Student: The target is dextransucrase DSRB from Pantoea, perhaps one domain of it, and the binder is an 84-residue minibinder. Which surface of the target does the binder cover?
Target sequence: MKVDDRVSVKTDGGPRRIGTILAVEPFNEGTMFLVALDDYPQGIWFFNENNHRDGVFVEPWVPA
Starting binder sequence: SSSLRRLYRFIARVLPERLAEKSEEGQDEIDIVLIASSSFFKDEEEEERFRKVLEKAIEKIKEYFEKLSGKKVRVRMKIIIFKR

Predicted structure:
Amino acid sequence: MKVDDRVSVKTDGGPRRIGTILAVEPFNEGTMFLVALDDYPQGIWFFNENNHRDGVFVEPWVPA
Amino acid sequence: SSSLRRLYRFIARVLPERLAEKSEEGQDEIDIVLIASSSFFKDEEEEERFRKVLEKAIEKIKEYFEKLSGKKVRVRMKIIIFKR
């Protein structure tokens, strides 16, 4: 996943939300993402996606 | 440690530009939300230390932005840790 990719993100127990990747920082234990959410313009969202699969927070979004 | 230092550096690199962008869009209340898995941390002590360090770092970045820009922003920080 790279800058400008459209993504579906998990922020809580509710439905996944749609956003755009603004920055990516890979490291040994995983990847950090900065995401802009379509439905929350005053928010700045960091996702710390580790190499473990249990907490997959950021996935590609495919429009219908 | 090294992973926490990288996370701090990433946030310090990108956050000022995001604050400037939101301020230019007329937003004066900005939420900063970090989402992570508990498996990123060795234990609860490391998790709590991370929370404290990050909160202080964001406050310093906010203060620096306000000083340089002459603009005021209200920043709320939320850290959401998902259990495995």
């Amino acid at each position: 996943m790279k800058v400008d990719d459209r993504v579906s993100v998990k922020t809580d127990g509710g439905p996944r939300r749609i956003g755009t990747i603004l920055a990516v920082e890979p490291f040994n234990e995983g990847t950090m993402f900065l995401v802009a959410l379509d439905d929350y313009p005053q928010g700045i969202w960091f996702f710390n996606e580790n190499n473990h699969r249990d907490g997959v927070f950021v996935e590609p979004w495919v429009p219908a | 440690s090294s992973s926490l230092r990288r996370l701090y550096r990433f946030i310090a690199r990108v956050l000022p530009e995001r604050l400037a962008e939101k301020s230019e869009e007329g937003q004066d209340e900005i939420d900063i939300v970090l989402i992570a898995s508990s498996s990123f941390f060795k234990d609860e002590e490391e998790e709590e230390r991370f929370r404290k360090v990050l909160e202080k770092a964001i406050e310093k970045i906010k203060e620096y932005f306000e000083k340089l820009s002459g603009k005021k922003v209200r920043v709320r920080m939320k850290i959401i840790i998902f259990k495995r």

Tutor: It covers a mostly greasy face built from target strands, with F27, M32, L34, I44, W45 and F46 at its heart. Polar groups sit around it: E25 and E29 toward one side, Y40 and Q42 toward another, H52 and D54 near F57. The binder lays its first helix and first strand across this face. F10, I11 and V14 on the helix pack on the target's core, R6 and R13 reach its edge, and strand residues 31, 33 and 35 pair with the target's backbone. All of this, structures and binding effects alike, is computed; none of it has been measured in a laboratory.

Student: Trial 1 makes one change to the starting design, L34I, on the first strand. What happens?

Tutor: Predicted affinity is lower, so the starting design remains the running best. L34 packs on target F46, and I34 still does. Nearby, binder S37 even gains a hydrogen bond to target D54. The contacts don't explain the loss; the two side chains are equally greasy and differ only in shape.

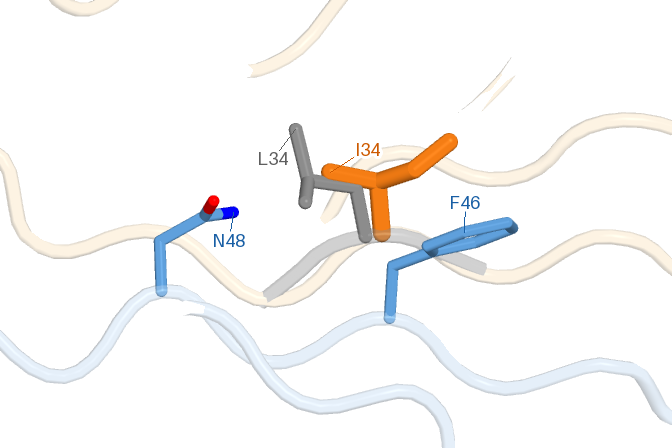
L34I on the binder's first strand, with target residues F46 and N48. Only one of the repeated predictions is pictured each time, with dashes for its possible hydrogen bonds; the text counts only contacts that most of the models share.

Student: Trial 2 pairs V33H, mid-strand, with R84S at the binder's last residue. How does it fare?

Tutor: It is expected to be a stronger binder, and both changes enter the running best. H33 keeps what V33 had: backbone hydrogen bonds with target I44 and F46, and packing on W45. R84 hardly met target D54, whereas S84 rests against it. Some contacts of D31 and I35 are lost. Histidine's ring can pack on an aromatic while adding polarity, which may help, but the trial cannot separate the two changes.

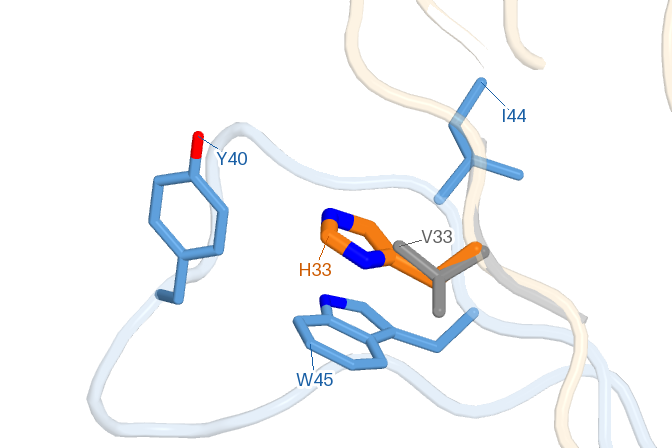
V33H on the binder's first strand, with target residues Y40, I44 and W45.

Student: Trial 3 works on the first helix with S3P and F10L. S3 hydrogen-bonds to target E29, and F10 packs on A23, E25, M32, F33 and F46. What do the predictions say?

Tutor: The variant ranks much lower, and the running best is unchanged. The model finds no reliable placement for it, so there are no new contacts to read. Leucine is smaller than phenylalanine and lacks its ring, which may leave that broad patch less well covered, but S3P could be equally to blame.

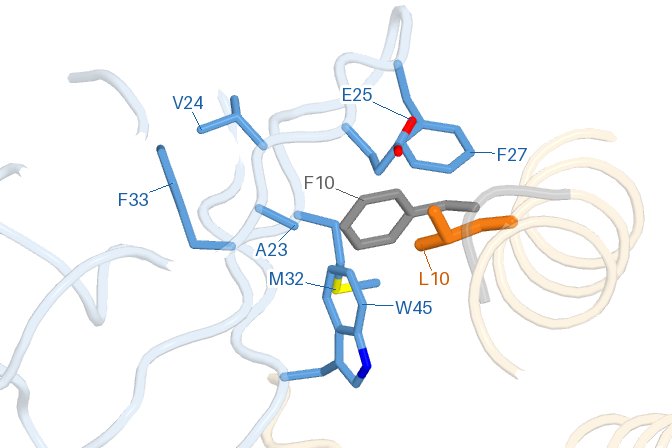
F10L on the binder's first helix, with target residues A23, V24, E25, F27, M32, F33 and W45.

Student: Trial 4 combines I11T on the helix with I30V at the start of the strand. I11 packs on target F46 and I30 on target I44. Does the pair help?

Tutor: No, predicted affinity drops sharply and the running best stands. Again the modelled complex is too uncertain to show what replaces the old contacts. Threonine brings a polar group to a greasy spot, a plausible cost, though I30V also trims a side chain and the two were not tested apart.

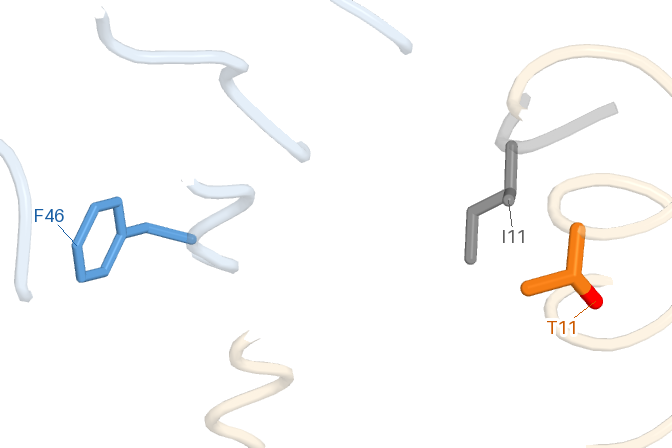
I11T on the binder's first helix, with target residue F46.

Student: Trial 5 is a single change in the loop before the strand, Q27I. Q27 packs on target Q42 and hydrogen-bonds to its backbone. What does isoleucine do there?

Tutor: It is expected to make a much weaker binder, so Q27 stays in the running best. Isoleucine's side chain cannot form that hydrogen bond, which probably matters at this polar edge. The variant's placement is itself doubtful, so the size of the effect can't be traced contact by contact.

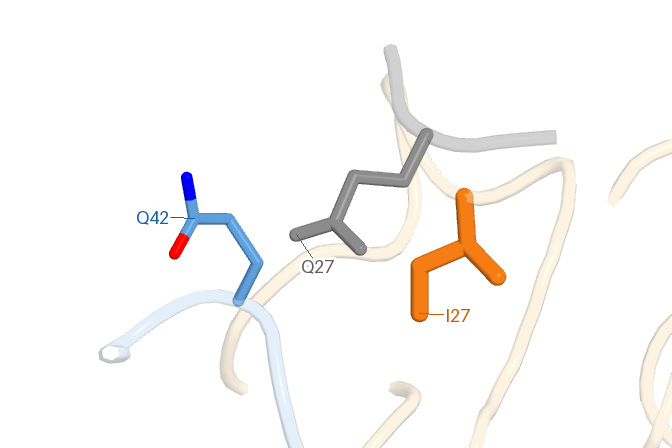
Q27I in the binder's loop, laid onto the earlier design's pose, with target residue Q42.

Student: Trial 6 also swaps a polar residue for isoleucine: K22I, near the end of the helix. K22 hydrogen-bonds to the backbone of target P41 and packs on Q42. Same question?

Tutor: Here predicted affinity is about unchanged, and the running best keeps K22. I22 gives up the hydrogen bond but packs on target I44 as well as Q42. One kind of contact seems to pay for the other, even though Q27 loses its own hydrogen bond to the backbone of Q42.

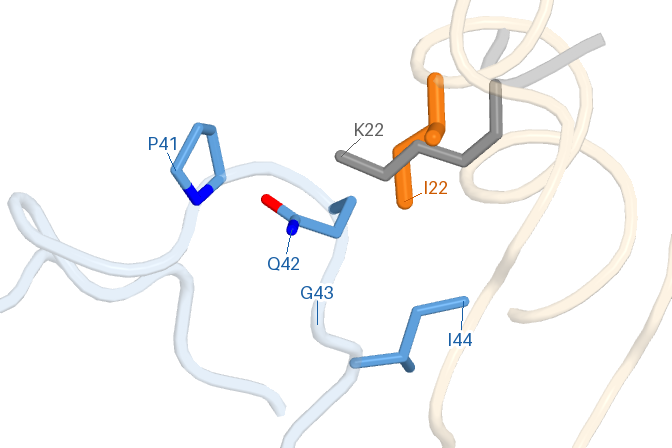
K22I near the end of the binder's first helix, with target residues P41, Q42, G43 and I44.

Student: Trial 7 changes two neighbours at the end of the strand, A36L and S37P. A36 hardly meets the target, and S37 packs on target F57. Is the pair worth having?

Tutor: Yes, predicted affinity increases, and both changes join the running best. L36 now packs on target M32, while P37 trades F57 for N48 and H52. Some helix packing is lost, including F10 on F33. The larger greasy side chain at 36 probably contributes, but the gain belongs to the pair.

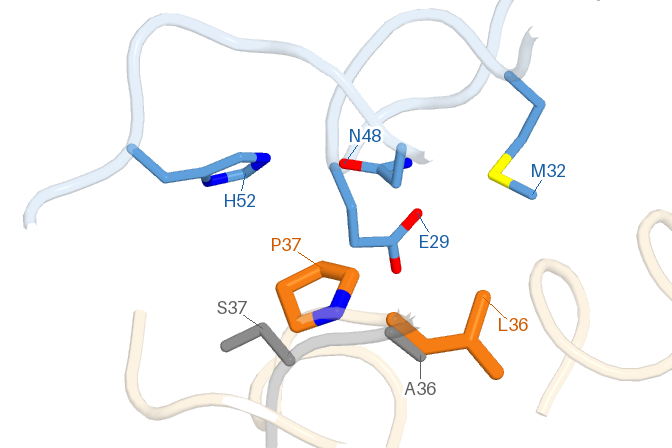
A36L and S37P on the binder's first strand, with the old binder laid onto the new pose and target residues E29, M32, N48 and H52.

Student: Trial 8 brings R13S on the helix and F40Y in the loop after the strand. R13 forms a salt bridge with target E25, and F40 packs on F27, E29 and N48. The result?

Tutor: The variant ranks far lower, leaving the running best as it was. S13 has no lasting contact with the target, and Y40 keeps only N48. Losing the positive charge opposite E25 is a likely cost, though F40Y may share the blame.

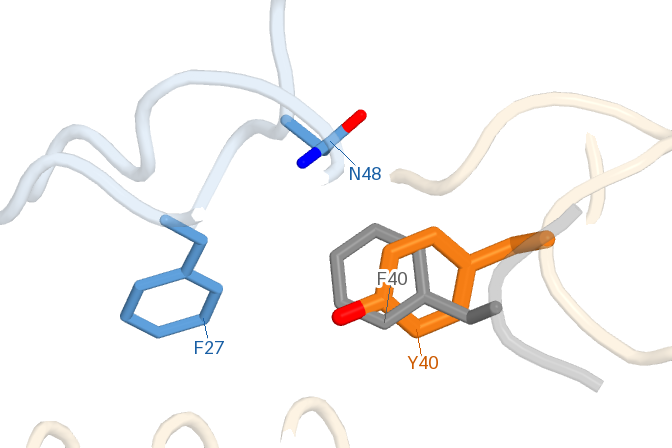
F40Y in the binder's loop, with the old binder laid onto the new pose and target residues F27 and N48.

Student: Trial 9 joins D31E on the first strand to F82T on the second. D31 hydrogen-bonds to target Y40, and F82 packs on H52 and F57. How does that come out?

Tutor: It is predicted to bind far more weakly, and neither change is kept. Yet E31 repeats every contact of D31, and T82 still packs on H52 and F57 while adding a hydrogen bond to H52. The contacts leave this result unexplained, and neither change can be singled out.

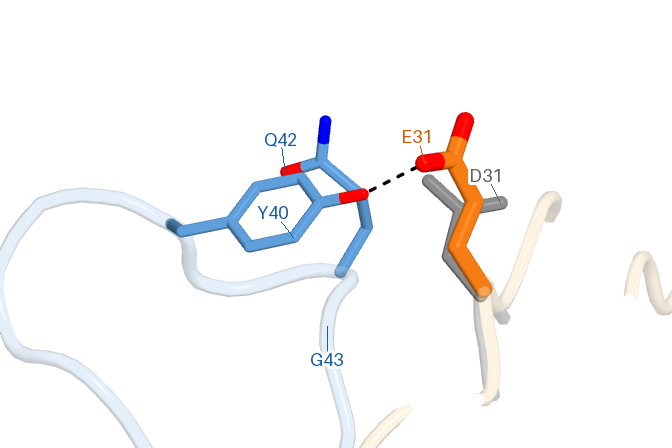
D31E on the binder's first strand, with target residues Y40, Q42 and G43.

Student: Trial 10 tries R6Y with F40Y. R6 makes a salt bridge with target E25, hydrogen-bonds to the backbone of P26 and packs on F27. Can tyrosine stand in?

Tutor: Apparently not in this pairing: predicted affinity is much lower, and the running best holds. No trustworthy placement emerges. Tyrosine carries no positive charge to answer E25, a probable loss, but F40Y changes too.

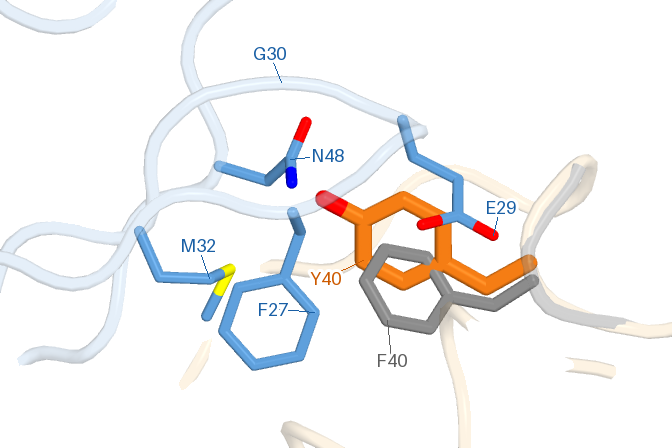
F40Y in the binder's loop, laid onto the earlier design's pose, with target residues F27, E29, G30, M32 and N48.

Student: Trial 11 puts a greasy ring at the same helix position, R6F, together with F82Y on the second strand. Does the extra packing pay?

Tutor: It doesn't; this is expected to be a far weaker binder, and the running best is unchanged. F6 packs on target F27, M32 and F47, and Y82 on T11, D12 and F57, but the whole binder sits differently. The salt bridge to E25 is gone, which may outweigh the new packing, though F82Y clouds the reading.

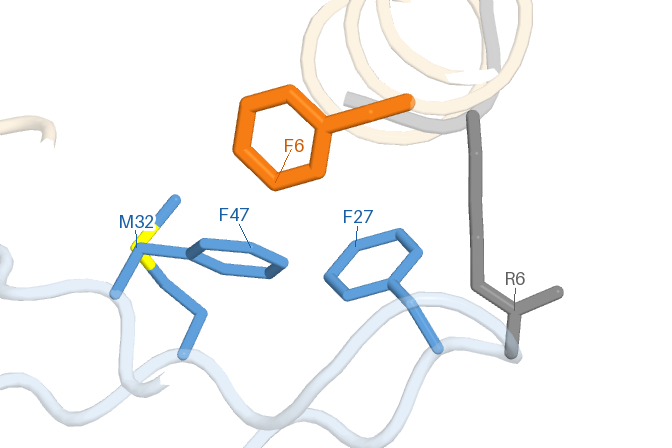
R6F on the binder's first helix, with the old binder laid onto the new pose and target residues F27, M32 and F47.

Student: Trial 12 changes position 6 alone: R6L. What does that isolate?

Tutor: The value of the arginine: predicted affinity falls steeply, and R6 stays in the running best. L6 still packs on target F27 but loses both the salt bridge to E25 and the hydrogen bond to the backbone of P26. Those polar contacts probably matter more here than grease.

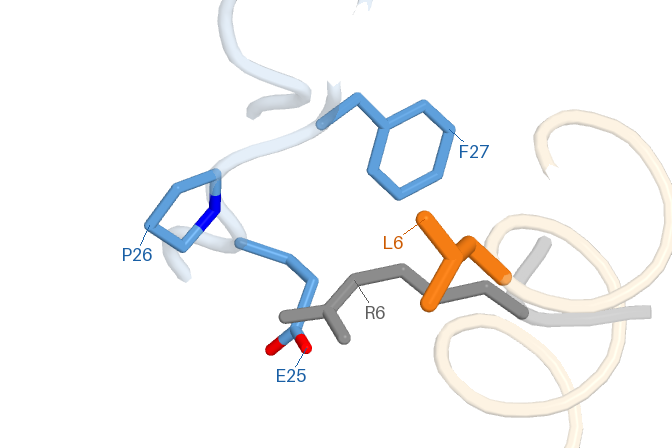
R6L on the binder's first helix, with target residues E25, P26 and F27.

Student: Trial 13 sets R13H on the helix beside I35F on the strand. I35 packs on target W45, F47 and F57. What is predicted?

Tutor: Much weaker binding, so the running best carries on unaltered. The complex can't be placed with confidence, so its contacts teach little. Histidine is a less dependable positive charge than arginine opposite E25, but this trial alone can't say which change does the harm.

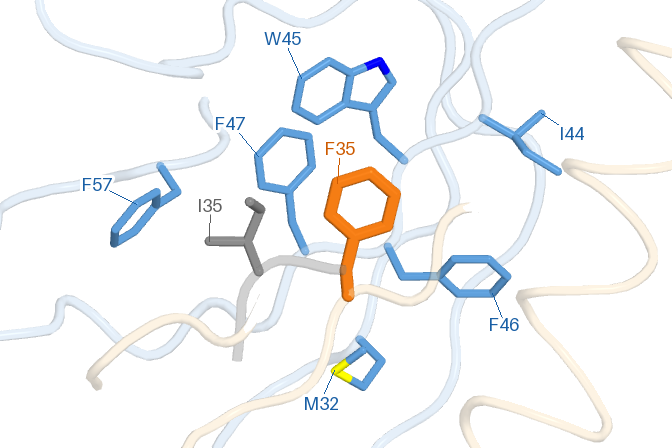
I35F on the binder's first strand, laid onto the earlier design's pose, with target residues M32, I44, W45, F46, F47 and F57.

Student: Trial 14 reshapes the middle of the helix with V14L and L15F. V14 packs on target L34 and F46, while L15 hardly reaches I44. Do larger side chains help?

Tutor: Not together: the variant ranks far below the running best, which stays. L14 adds target A23, and F15 now packs on I44, yet L36 loses M32 and H33 loses a hydrogen bond to Y40. Perhaps the added bulk disturbs neighbouring contacts; which change is responsible is unknown.

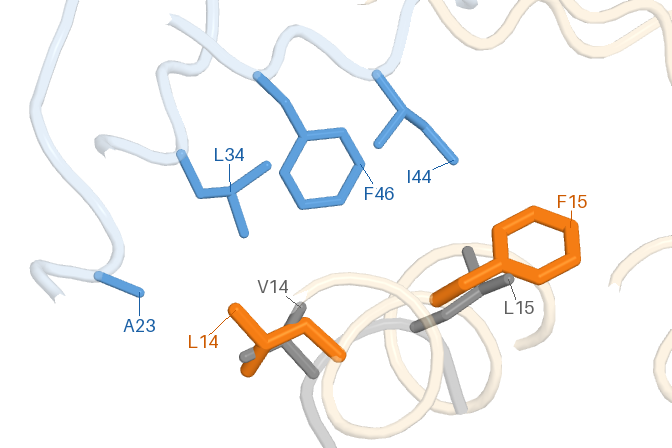
V14L and L15F on the binder's first helix, with target residues A23, L34, I44 and F46.

Student: Trial 15 tests I35F by itself. Where does it land?

Tutor: Level with the running best in predicted affinity, so I35 is retained. F35 keeps the backbone hydrogen bonds with target F46 and N48 and the packing on W45, F47 and F57, and adds T11. A greasy ring seems to suit this spot as well as isoleucine. That also shifts suspicion in trial 13 toward R13H.

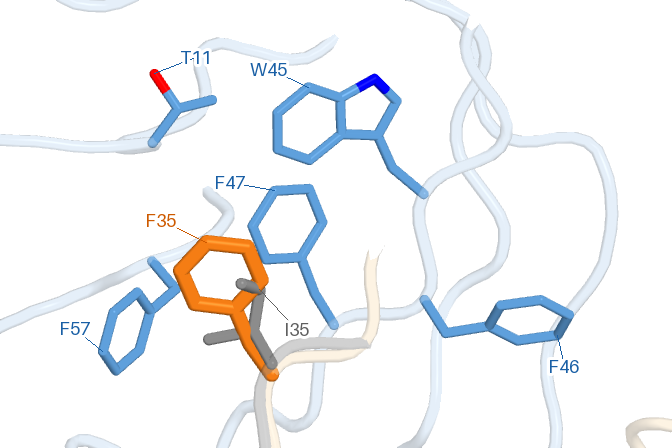
I35F on the binder's first strand, with target residues T11, W45, F46, F47 and F57.

Student: Trial 16 goes smaller at the same position, I35A, with F40W in the loop. What follows?

Tutor: Predicted affinity decreases greatly, and the running best is kept. A35 still pairs with the target's backbone but packs only on F47, losing W45 and F57. W40 packs on F27, M32 and N48 and hydrogen-bonds to E29. The small side chain at 35 is the likelier weakness, though F40W isn't cleared.

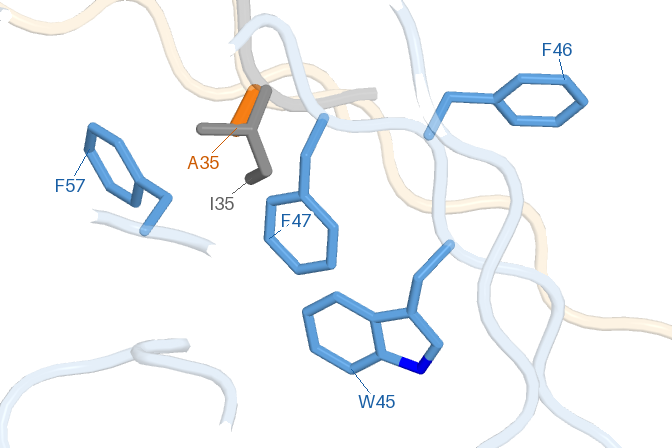
I35A on the binder's first strand, with target residues W45, F46, F47 and F57.

Student: Trial 17 pairs K22R on the helix with L34E on the strand. What becomes of them?

Tutor: The pair is expected to bind far more weakly, and the running best remains. The binder shifts to a different pose in which neither R22 nor E34 holds a steady contact with the target. A negative charge where L34 packed on greasy F46 is a plausible cause, but K22R comes with it.

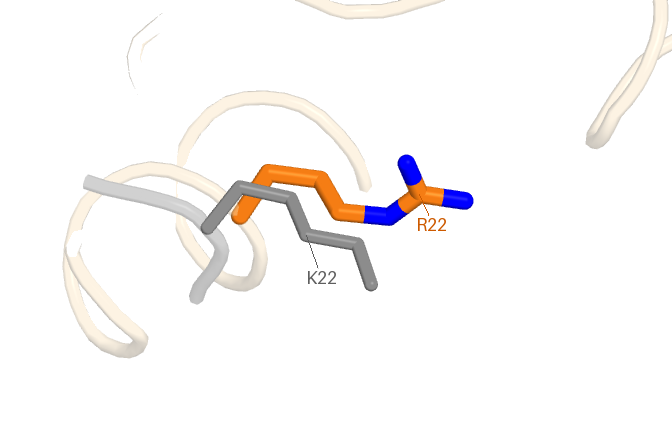
K22R on the binder's first helix, with the old binder laid onto the new pose and no target residue close enough to be drawn.

Student: Trial 18 returns to position 10 with F10W alone. How does tryptophan do?

Tutor: It ranks higher, and F10W enters the running best. W10 packs on the same target residues as F10 did: A23, E25, M32 and F46. Around it, L7 gains M32 and L15 gains I44 and F46, while F40 loses N48. A larger aromatic side chain probably covers this patch more fully.

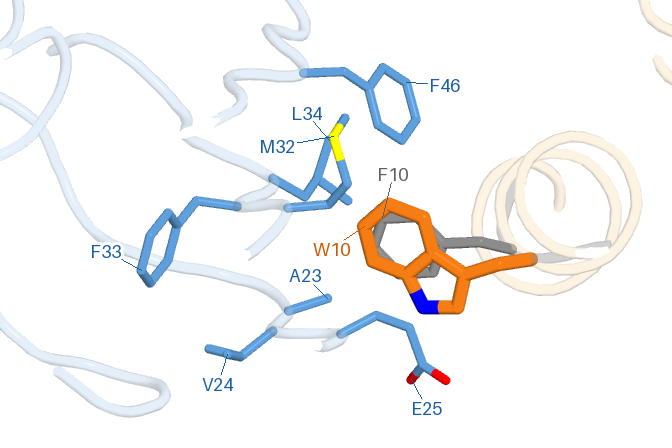
F10W on the binder's first helix, with target residues A23, V24, E25, M32, F33, L34 and F46.

Student: Which design finishes as the best, and what does it carry?

Tutor: The last one, with F10W, V33H, A36L, S37P and R84S. It is predicted to bind far more strongly than the starting design.
Final binder sequence: SSSLRRLYRWIARVLPERLAEKSEEGQDEIDIHLILPSSFFKDEEEEERFRKVLEKAIEKIKEYFEKLSGKKVRVRMKIIIFKS

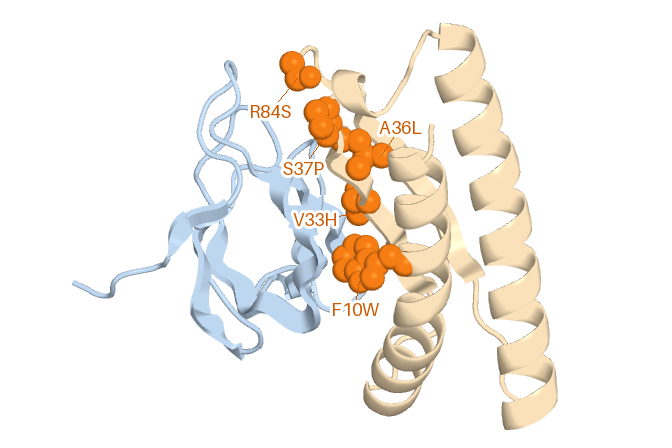
The whole final complex, target in pale blue and binder in pale orange, with the side chains that differ from the start as orange spheres.

Student: So what does this target want from a binder?

Tutor: The predictions favor a greasy centre with well-placed charge at its edge. At position 10, a large aromatic suits the patch around target M32 and F46, tryptophan more than phenylalanine. Position 6 wants arginine for target E25 and P26: leucine alone costs a lot, and phenylalanine and tyrosine fail in pairs. Arginine also looks important at 13, where both replacements fail in company.

On the strand, 34 favors leucine: isoleucine is worse, and glutamate fares badly alongside K22R. Position 35 accepts isoleucine or phenylalanine, while alanine is doubtful. Leucine at 36 with proline at 37 helps as a pair, as does histidine at 33 with serine at 84.

Polar edges need case-by-case care. Glutamine at 27 should stay, whereas 22 tolerates isoleucine in place of lysine. The pairs at 11 and 30, 14 and 15, and 31 and 82 all lose heavily, so those positions are best left alone until each change is tested singly. Above all, avoid trading the arginines that face E25 for grease, and don't count contacts as proof: several variants keep or gain them and are still predicted to bind worse.